# Designing a minibinder for a TfoX N-terminal domain-containing protein

Our target is a TfoX N-terminal domain-containing protein from Micrococcales.

Target sequence: MDAAGEELADRVRALLTFGGDVEEKRMFGTRAFLVDGHILVGARSGGVLLVRVQEENGAALVTRPGVATAVMGPRTMGTGWLDVSPSATADDEALAFWLDVAREDASGLH

Starting binder: SEERLVRAYEEIFEGLADVFREEIRRFGVRRFTDEDKRRFLREVAANPERNENFPTFLRAFRRFLRRKAEQ

This is the structural model for those sequences.
């Protein structure tokens, strides 16, 4: 993973440190942040944030600037998986918004 | 834990279900059960650095299907 992705991972880690229930794993080219084995978010190359959400919520969120459905290999995923551009997470308040979205949706997904 | 990593890989696997379903058909595997899925995902989770991106993950799945088709 490139420097931008590593920097994003560091920022995510700092904002998620309070929980203690969050695990980090390298998987699928991503620094994934897991809660009870479920992907919450991930830091991807280029400083792209992968965000796991409920499909219905993702469909609403995907219309925001800098947000697209995630691409994994040759596949564009459904709206339950979002790629959020570096510009959309440029400050910590913006990044925290996306982490909160993921946390809120995680309880409904699992 | 390995169980948690398997669960995370399962989530990705299900998000790409149509891709993997087509592979199952191509390899002539008539039955692909939940047990088969979990065996595959445990193999991936045991060697995550060997399966760190989509091409290597797909190669591992094709190898698994080849073995299953021969049984």
């Amino acid at each position: 993973m490139d420097a931008a992705g590593e920097e994003l991972a560091d920022r995510v880690r700092a904002l998620l440190t309070f929980g203690g229930d969050v695990e980090e794993k390298r998987m699928f080219g991503t620094r994934a942040f897991l809660v009870d084995g479920h992907i919450l978010v991930g830091a991807r190359s280029g400083g792209v944030l992968l965000v796991r959400v409920q499909e219905e919520n993702g469909a609403a969120l995907v219309t925001r600037p800098g947000v697209a459905t995630a691409v994994m290999g040759p596949r564009t995923m459904g709206t339950g998986w979002l790629d959020v551009s570096p510009s959309a997470t440029a400050d910590d308040e913006a990044l925290a918004f996306w982490l909160d979205v993921a946390r809120e949706d995680a309880s409904g997904l699992h | 834990s390995e169980e948690r990593l398997v669960r995370a890989y399962e989530e990705i696997f299900e998000g790409l279900a149509d891709v993997f379903r087509e592979e199952i058909r191509r390899f002539g595997v008539r039955r692909f059960t939940d047990e088969d899925k979990r065996r595959f995902l445990r193999e991936v989770a045991a060697n995550p650095e060997r399966n760190e991106n989509f091409p290597t993950f797909l190669r591992a799945f094709r190898r698994f299907l080849r073995r299953k088709a021969e049984q």

Every structure and binding outcome here is a computed prediction, with no measurement behind it.

## 1. Glu10Gly + Glu11Asp

We begin in the binder's first helix. Glu10 has no steady contact, while Glu11 reaches the target's Ile39 backbone, Trp81 and, through a salt bridge, Arg52. Predicted affinity improves, and this mutant becomes the working design.

Asp11 keeps those partners and adds a hydrogen bond to target His38. The shorter acid may fit better, though Gly10 could contribute too.

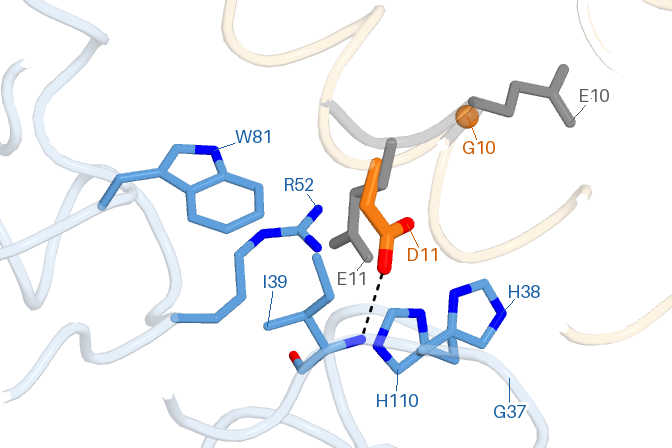
Glu11Asp and Glu10Gly near target His38, Ile39, Arg52 and Trp81, with old side chains gray, new ones orange and target residues blue. In every panel, a dashed line is a polar contact in that particular model; the text counts only contacts that most of the models share.

## 2. Ser1Met + Glu22Arg + Phe54Met + Phe57Tyr

Binder Ser1 grazes target Glu23, and Glu22 has no steady partner. Both phenylalanines lean on target Phe28, with Phe54 also covering Met72, Gly73 and Pro74. Given these replacements, we would expect diminished binding.

Met54 loses Gly73, and Arg22 sits near the target's Arg75. Poorer packing and charge repulsion are both plausible causes.

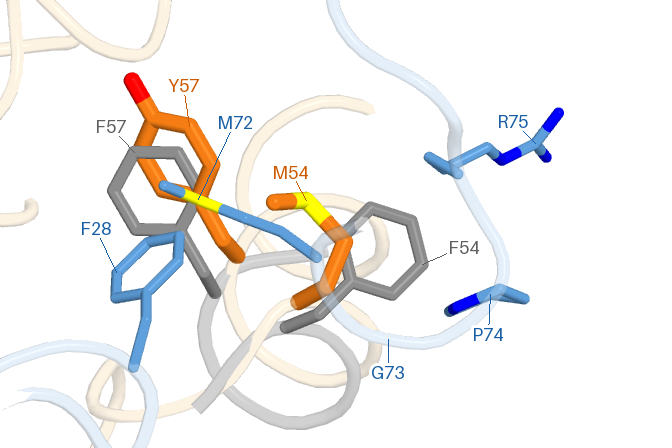
Phe54Met and Phe57Tyr beside target Phe28, Met72, Gly73 and Pro74.

## 3. Arg4Glu + Asp11Glu + Ile12Leu + Ala17Leu

Binder Arg4 pairs with target Asp21, Asp11 pairs with Arg52, and Ile12 nestles against Phe28, Ile39 and Trp81. Ala17 makes no steady contact. Predicted affinity drops sharply.

Leu12 keeps the hydrophobic contacts, but Glu4 faces the target's acidic Glu23 and Glu11 misses Arg52, so I suspect the charges.

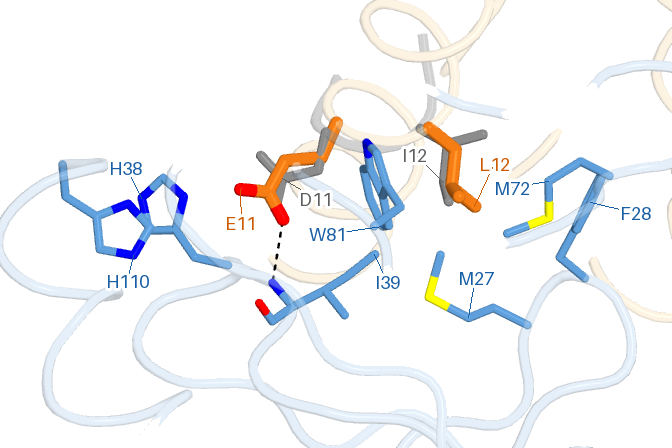
Asp11Glu and Ile12Leu among target Phe28, His38, Ile39 and Trp81.

## 4. Arg4Pro + Arg7Tyr + Ala8Tyr + Leu16Phe

Both binder arginines touch target Asp36 and Gly37. Ala8 lies against Met27 and Leu34, its backbone bonded to Gly37, and Leu16 meets Met72 and Met77. The modelled interaction loses a great deal of strength against the working design.

No reliable bound arrangement emerges. Proline can disturb a helix, and tyrosine may not fit where alanine sits.

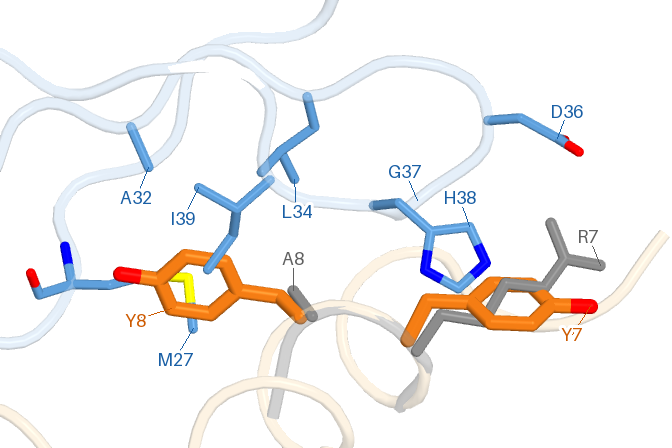
Ala8Tyr and Arg7Tyr, laid onto the earlier design's pose, near target Met27, Leu34, Asp36 and Gly37.

## 5. Arg4Tyr + Leu5Val

Here we replace the binder arginine that pairs with target Asp21, and the leucine that touches Met27. This mutant is predicted to bind much more weakly than the working design.

Tyr4 rests against the target's acidic patch without a salt bridge, and Val5 meets Lys25 instead of Met27. Binder Arg7 also loses its salt bridge to Asp36. These losses may add up.

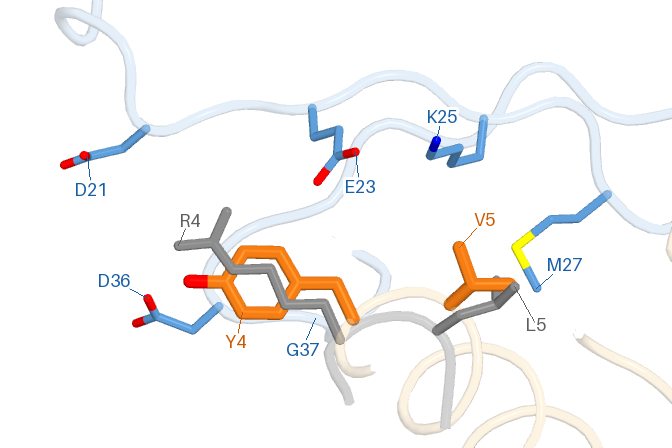
Arg4Tyr and Leu5Val near target Asp21, Glu23, Lys25 and Met27.

## 6. Gly10Asp + Leu16Asn

Binder Gly10 has no steady partner, while Leu16 touches target Met72 and Met77. As I read the prediction, this pair is a heavy loss for binding.

The binder's placement becomes uncertain. A short polar asparagine may be a poor match for the methionines, but we cannot separate its effect from Asp10's.

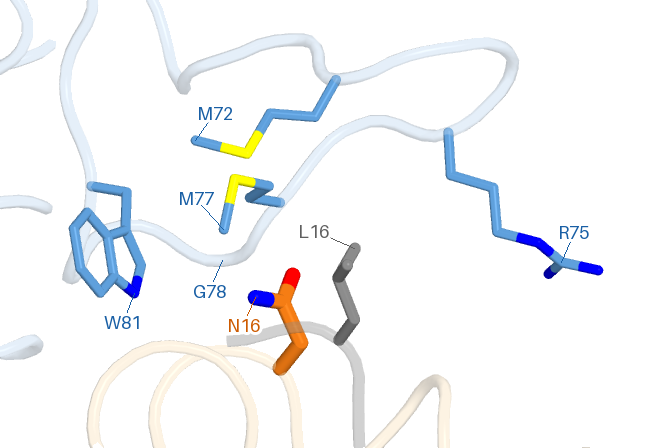
Leu16Asn beside target Met72, Arg75 and Met77.

## 7. Leu5Phe + Ala8Tyr

Both original binder residues touch target Met27, and Ala8 also meets Leu34 and Gly37. Computed affinity worsens greatly.

As with the earlier Tyr8 mutant, we get no trustworthy pose. The backbones come close enough here to hydrogen-bond, so a large ring probably pushes them apart, although Tyr8 is not tested alone.

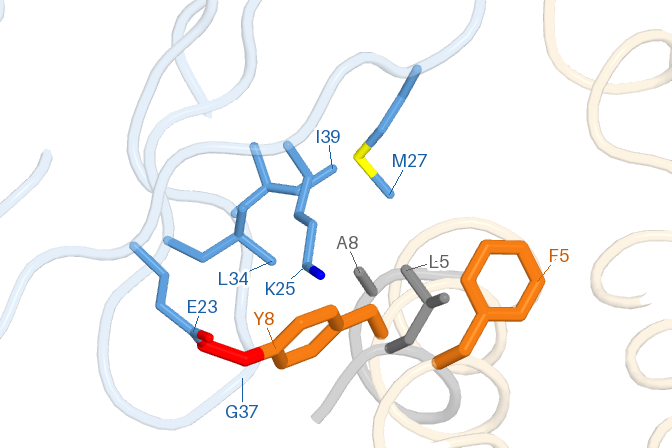
Ala8Tyr and Leu5Phe near target Met27, Leu34 and Gly37.

## 8. Leu16Gln

Now we change only the binder leucine lying against target Met72 and Met77. Given this replacement, we would expect greatly diminished binding.

Gln16 hydrogen-bonds to the target's Arg75 backbone and still touches Met77, but loses Met72. In these surroundings, the new bond apparently does not repay the lost hydrophobic packing.

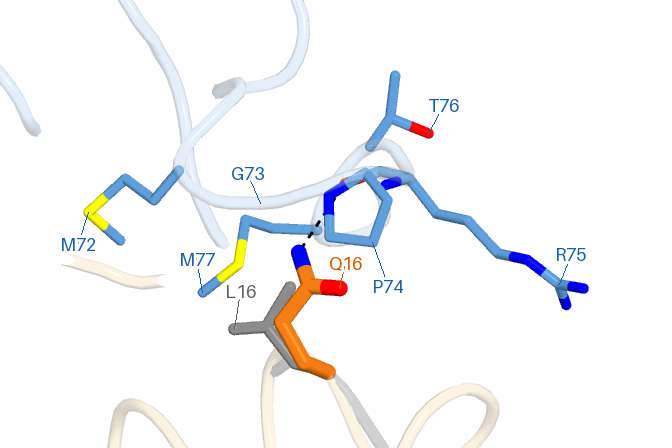
Leu16Gln beside the target loop from Met72 to Met77.

## 9. Asp11Glu + Ile12Phe + Glu22Asp + Glu23Leu

Binder Asp11 holds target His38, Ile39 and Arg52, and Ile12 meets Phe28, Ile39 and Trp81. The binder's Glu22 and Glu23 have no steady contacts. Predicted affinity goes far down.

Phe12 reaches further, to target Met27, Leu50 and Met72, while Glu11 again misses Arg52. Touching more need not mean fitting better, and the ring may crowd this site.

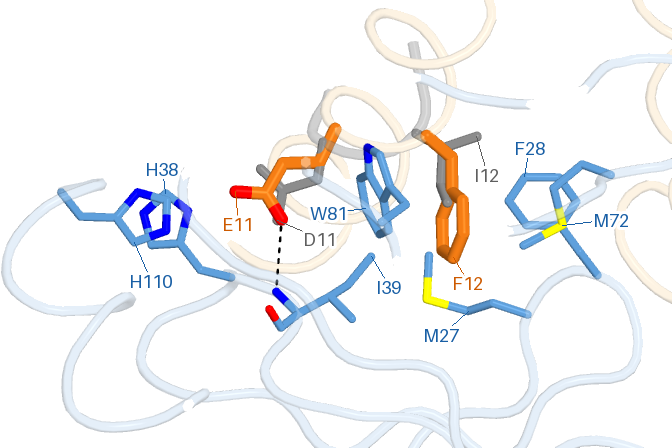
Ile12Phe and Asp11Glu among target Met27, Phe28, His38, Ile39 and Trp81.

## 10. Arg4Tyr + Arg7Gln + Val19Asp + Phe54Met

The binder arginines pair with target Asp21 and Asp36, Val19 touches Arg75, and Phe54 covers Phe28 and the Met72 loop. The predicted interaction is far weaker than the working design's.

Asp19 gains a salt bridge to target Arg75. That seems too little to offset losing the arginines' salt bridges, Arg7's bond to the Asp36 backbone, and position 54's contact with Gly73.

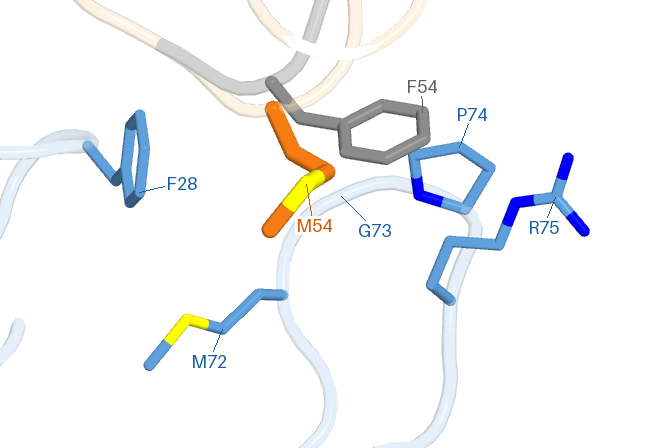
Phe54Met beside target Phe28, Met72, Gly73 and Pro74.

## 11. Tyr9His + Asp11Asn + Glu22Pro + Glu52His

Binder Tyr9 touches target Met27 and Phe28, Asp11 pairs with Arg52, and Glu52 bonds backbone to backbone with Phe28. Glu22 has no steady partner. This mutant is expected to be a much weaker binder than the working design.

With no dependable pose, we can only guess why. Asn11 lacks the charge, and Pro22 may distort the first helix.

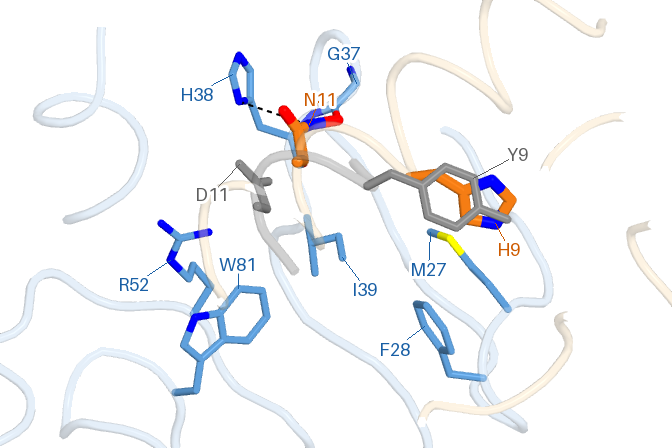
Asp11Asn and Tyr9His near target Met27, Phe28, His38 and Arg52.

## 12. Val19Met + Phe54Ser

Binder Val19 rests on target Arg75, and Phe54 spans Phe28, Met72, Gly73 and Pro74. The way I see the prediction, this is a large loss for binding.

The complex is no longer placed with confidence. Serine cannot cover the surface a phenyl ring does, which makes it my main suspect, though Met19 may contribute.

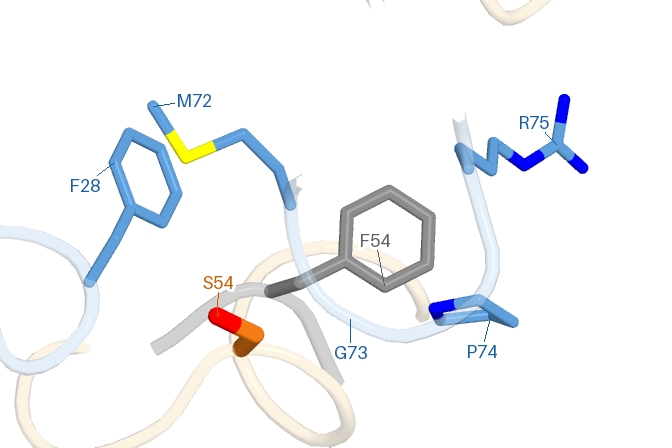
Phe54Ser beside target Phe28, Met72, Gly73 and Pro74.

## 13. Arg4Gln + Glu52Asp

We return to binder Arg4, paired with target Asp21, and Glu52, bonded to the Phe28 backbone. Predicted affinity is roughly maintained, and we keep the working design.

Gln4 forms no salt bridge and Arg7 loses its own, while Asp52 hydrogen-bonds to the backbone of target Phe28 and Gly29. Either gains and losses cancel, or those salt bridges matter only modestly.

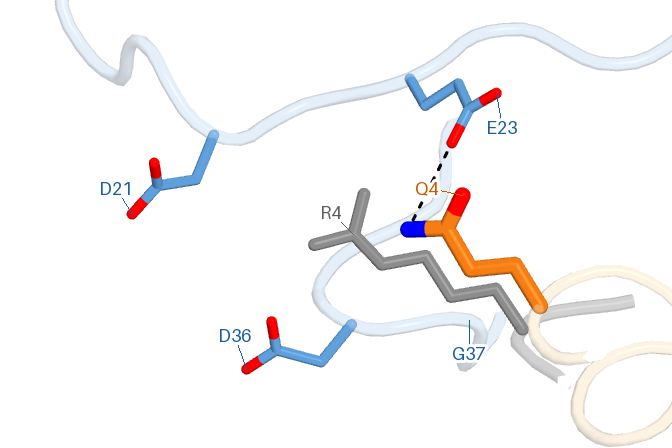
Arg4Gln near target Asp21, Glu23, Asp36 and Gly37.

## 14. Arg4Glu + Asp11Glu + Val19Glu + Phe61Leu

Binder Arg4 and Asp11 pair with target Asp21 and Arg52, Val19 touches Arg75, and Phe61 has no steady target contact. Given these replacements, we would expect much poorer binding.

Glu19 pairs with target Arg75, but Glu11 misses Arg52 and Glu4 sits near Glu23 and Asp36. Repulsion in that acidic patch is a likely contributor.

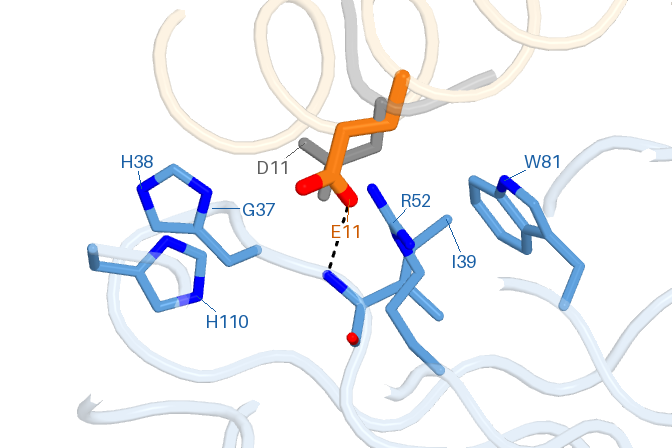
Asp11Glu near target His38, Ile39, Arg52 and Trp81.

## 15. Asn51Ala

Asn51, in the binder's third helix, only brushes target Phe28. Predicted affinity goes up, and we carry Ala51 forward in the working design.

Ala51 packs against Phe28 and bonds to it backbone to backbone, while binder Glu52 gains a similar bond to Gly29. This replacement stands alone, so it earns the credit. The smaller side chain probably lets the backbones approach.

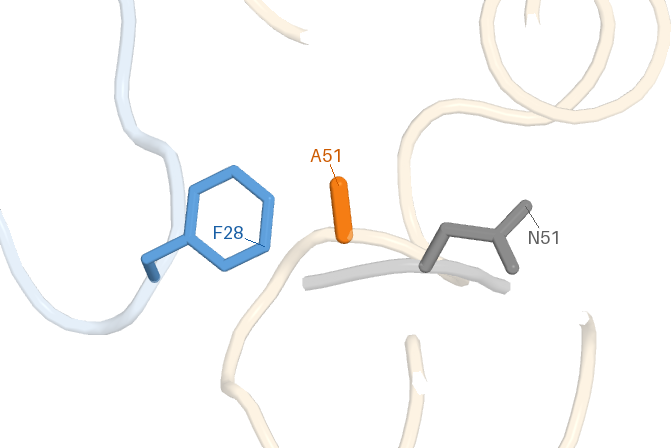
Asn51Ala beside target Phe28.

## 16. Leu16Gln + Val19Gly + Phe20Met + Glu22Asp

Binder Leu16 touches target Met72 and Met77, and Val19 touches Arg75. Phe20 and Glu22 have no steady partners. The modelled interaction gains strength, and this mutant becomes the working design.

Gln16 now hydrogen-bonds to the backbone of both target Met72 and Arg75, packing along the loop, and Asp22 pairs with Arg75. Remember that Gln16 alone fared badly. Gly19, which hardly touches the loop, may give glutamine room to settle, but Met20, Asp22 and the inherited Ala51 also differ from that earlier mutant.

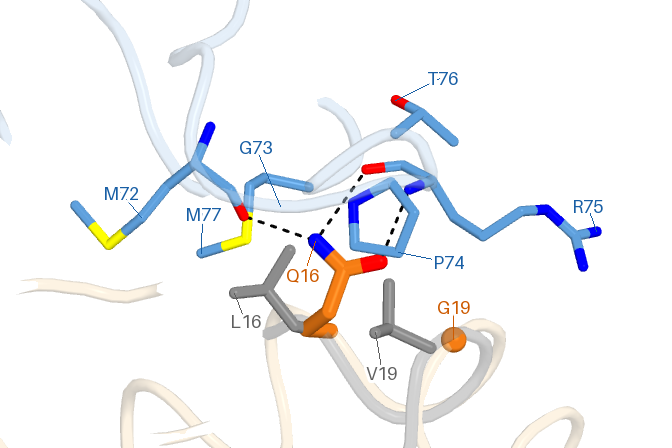
Leu16Gln and Val19Gly along the target loop from Met72 to Met77.

## 17. Ile12Asn

Binder Ile12 now sits among target Phe28, Ile39, Met72 and Trp81. This mutant is predicted to be a far weaker binder than the working design.

Asn12 retains only Phe28, and binder Gln16 loses its bond to Met72 and its packing with Gly73 and Pro74. A polar side chain appears to leave this hydrophobic site poorly filled and to loosen the neighboring contacts.

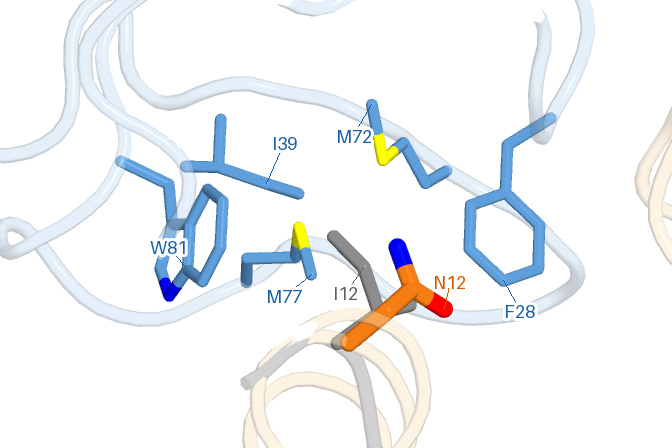
Ile12Asn among target Phe28, Ile39, Met72 and Trp81.

## What this target wants

The best design is mutant 16, predicted to bind far better than the start. It carries Glu10Gly + Glu11Asp + Leu16Gln + Val19Gly + Phe20Met + Glu22Asp + Asn51Ala.

Final binder: SEERLVRAYGDIFEGQADGMRDEIRRFGVRRFTDEDKRRFLREVAANPERAENFPTFLRAFRRFLRRKAEQ

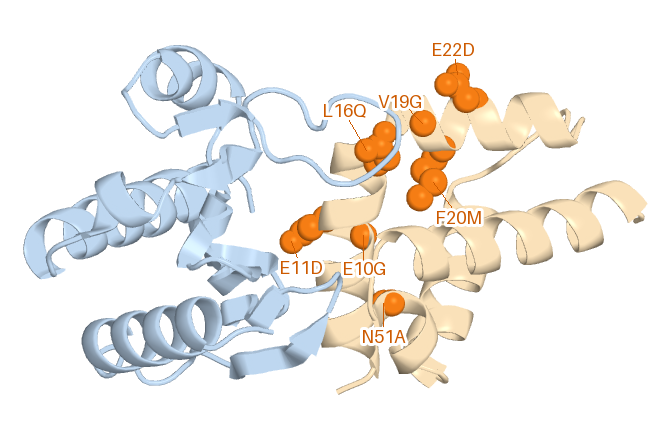
The final complex, with the target pale blue, the binder pale orange and side chains that differ from the start as orange spheres.

The predictions favor a hydrophobic center, with binder Ile12 among target Phe28, Ile39, Met72 and Trp81, and the rings of Tyr9, Phe54 and Phe57 around Phe28. They favor small side chains where the backbones meet, with Ala8 at target Gly37 and Ala51 at Phe28.

Around that center, they favor arginines at binder positions 4 and 7 facing the target's acidic patch, although a mutant with Gln4 holds level. Asp11 suits target His38 and the Ile39 backbone, even though its Arg52 salt bridge is absent from the final model. Gln16 suits the target's Met72 loop when accompanied by Gly19, Met20, Asp22 and Ala51, with Asp22 answering Arg75.

The clearest predicted liabilities are asparagine at binder position 12 and glutamine at 16 without its companions. Mutants with several replacements also argue, less directly, against an acid at 4, bulk at 8, a return to glutamate at 11, a positive charge at 22 and removal of the ring at 54.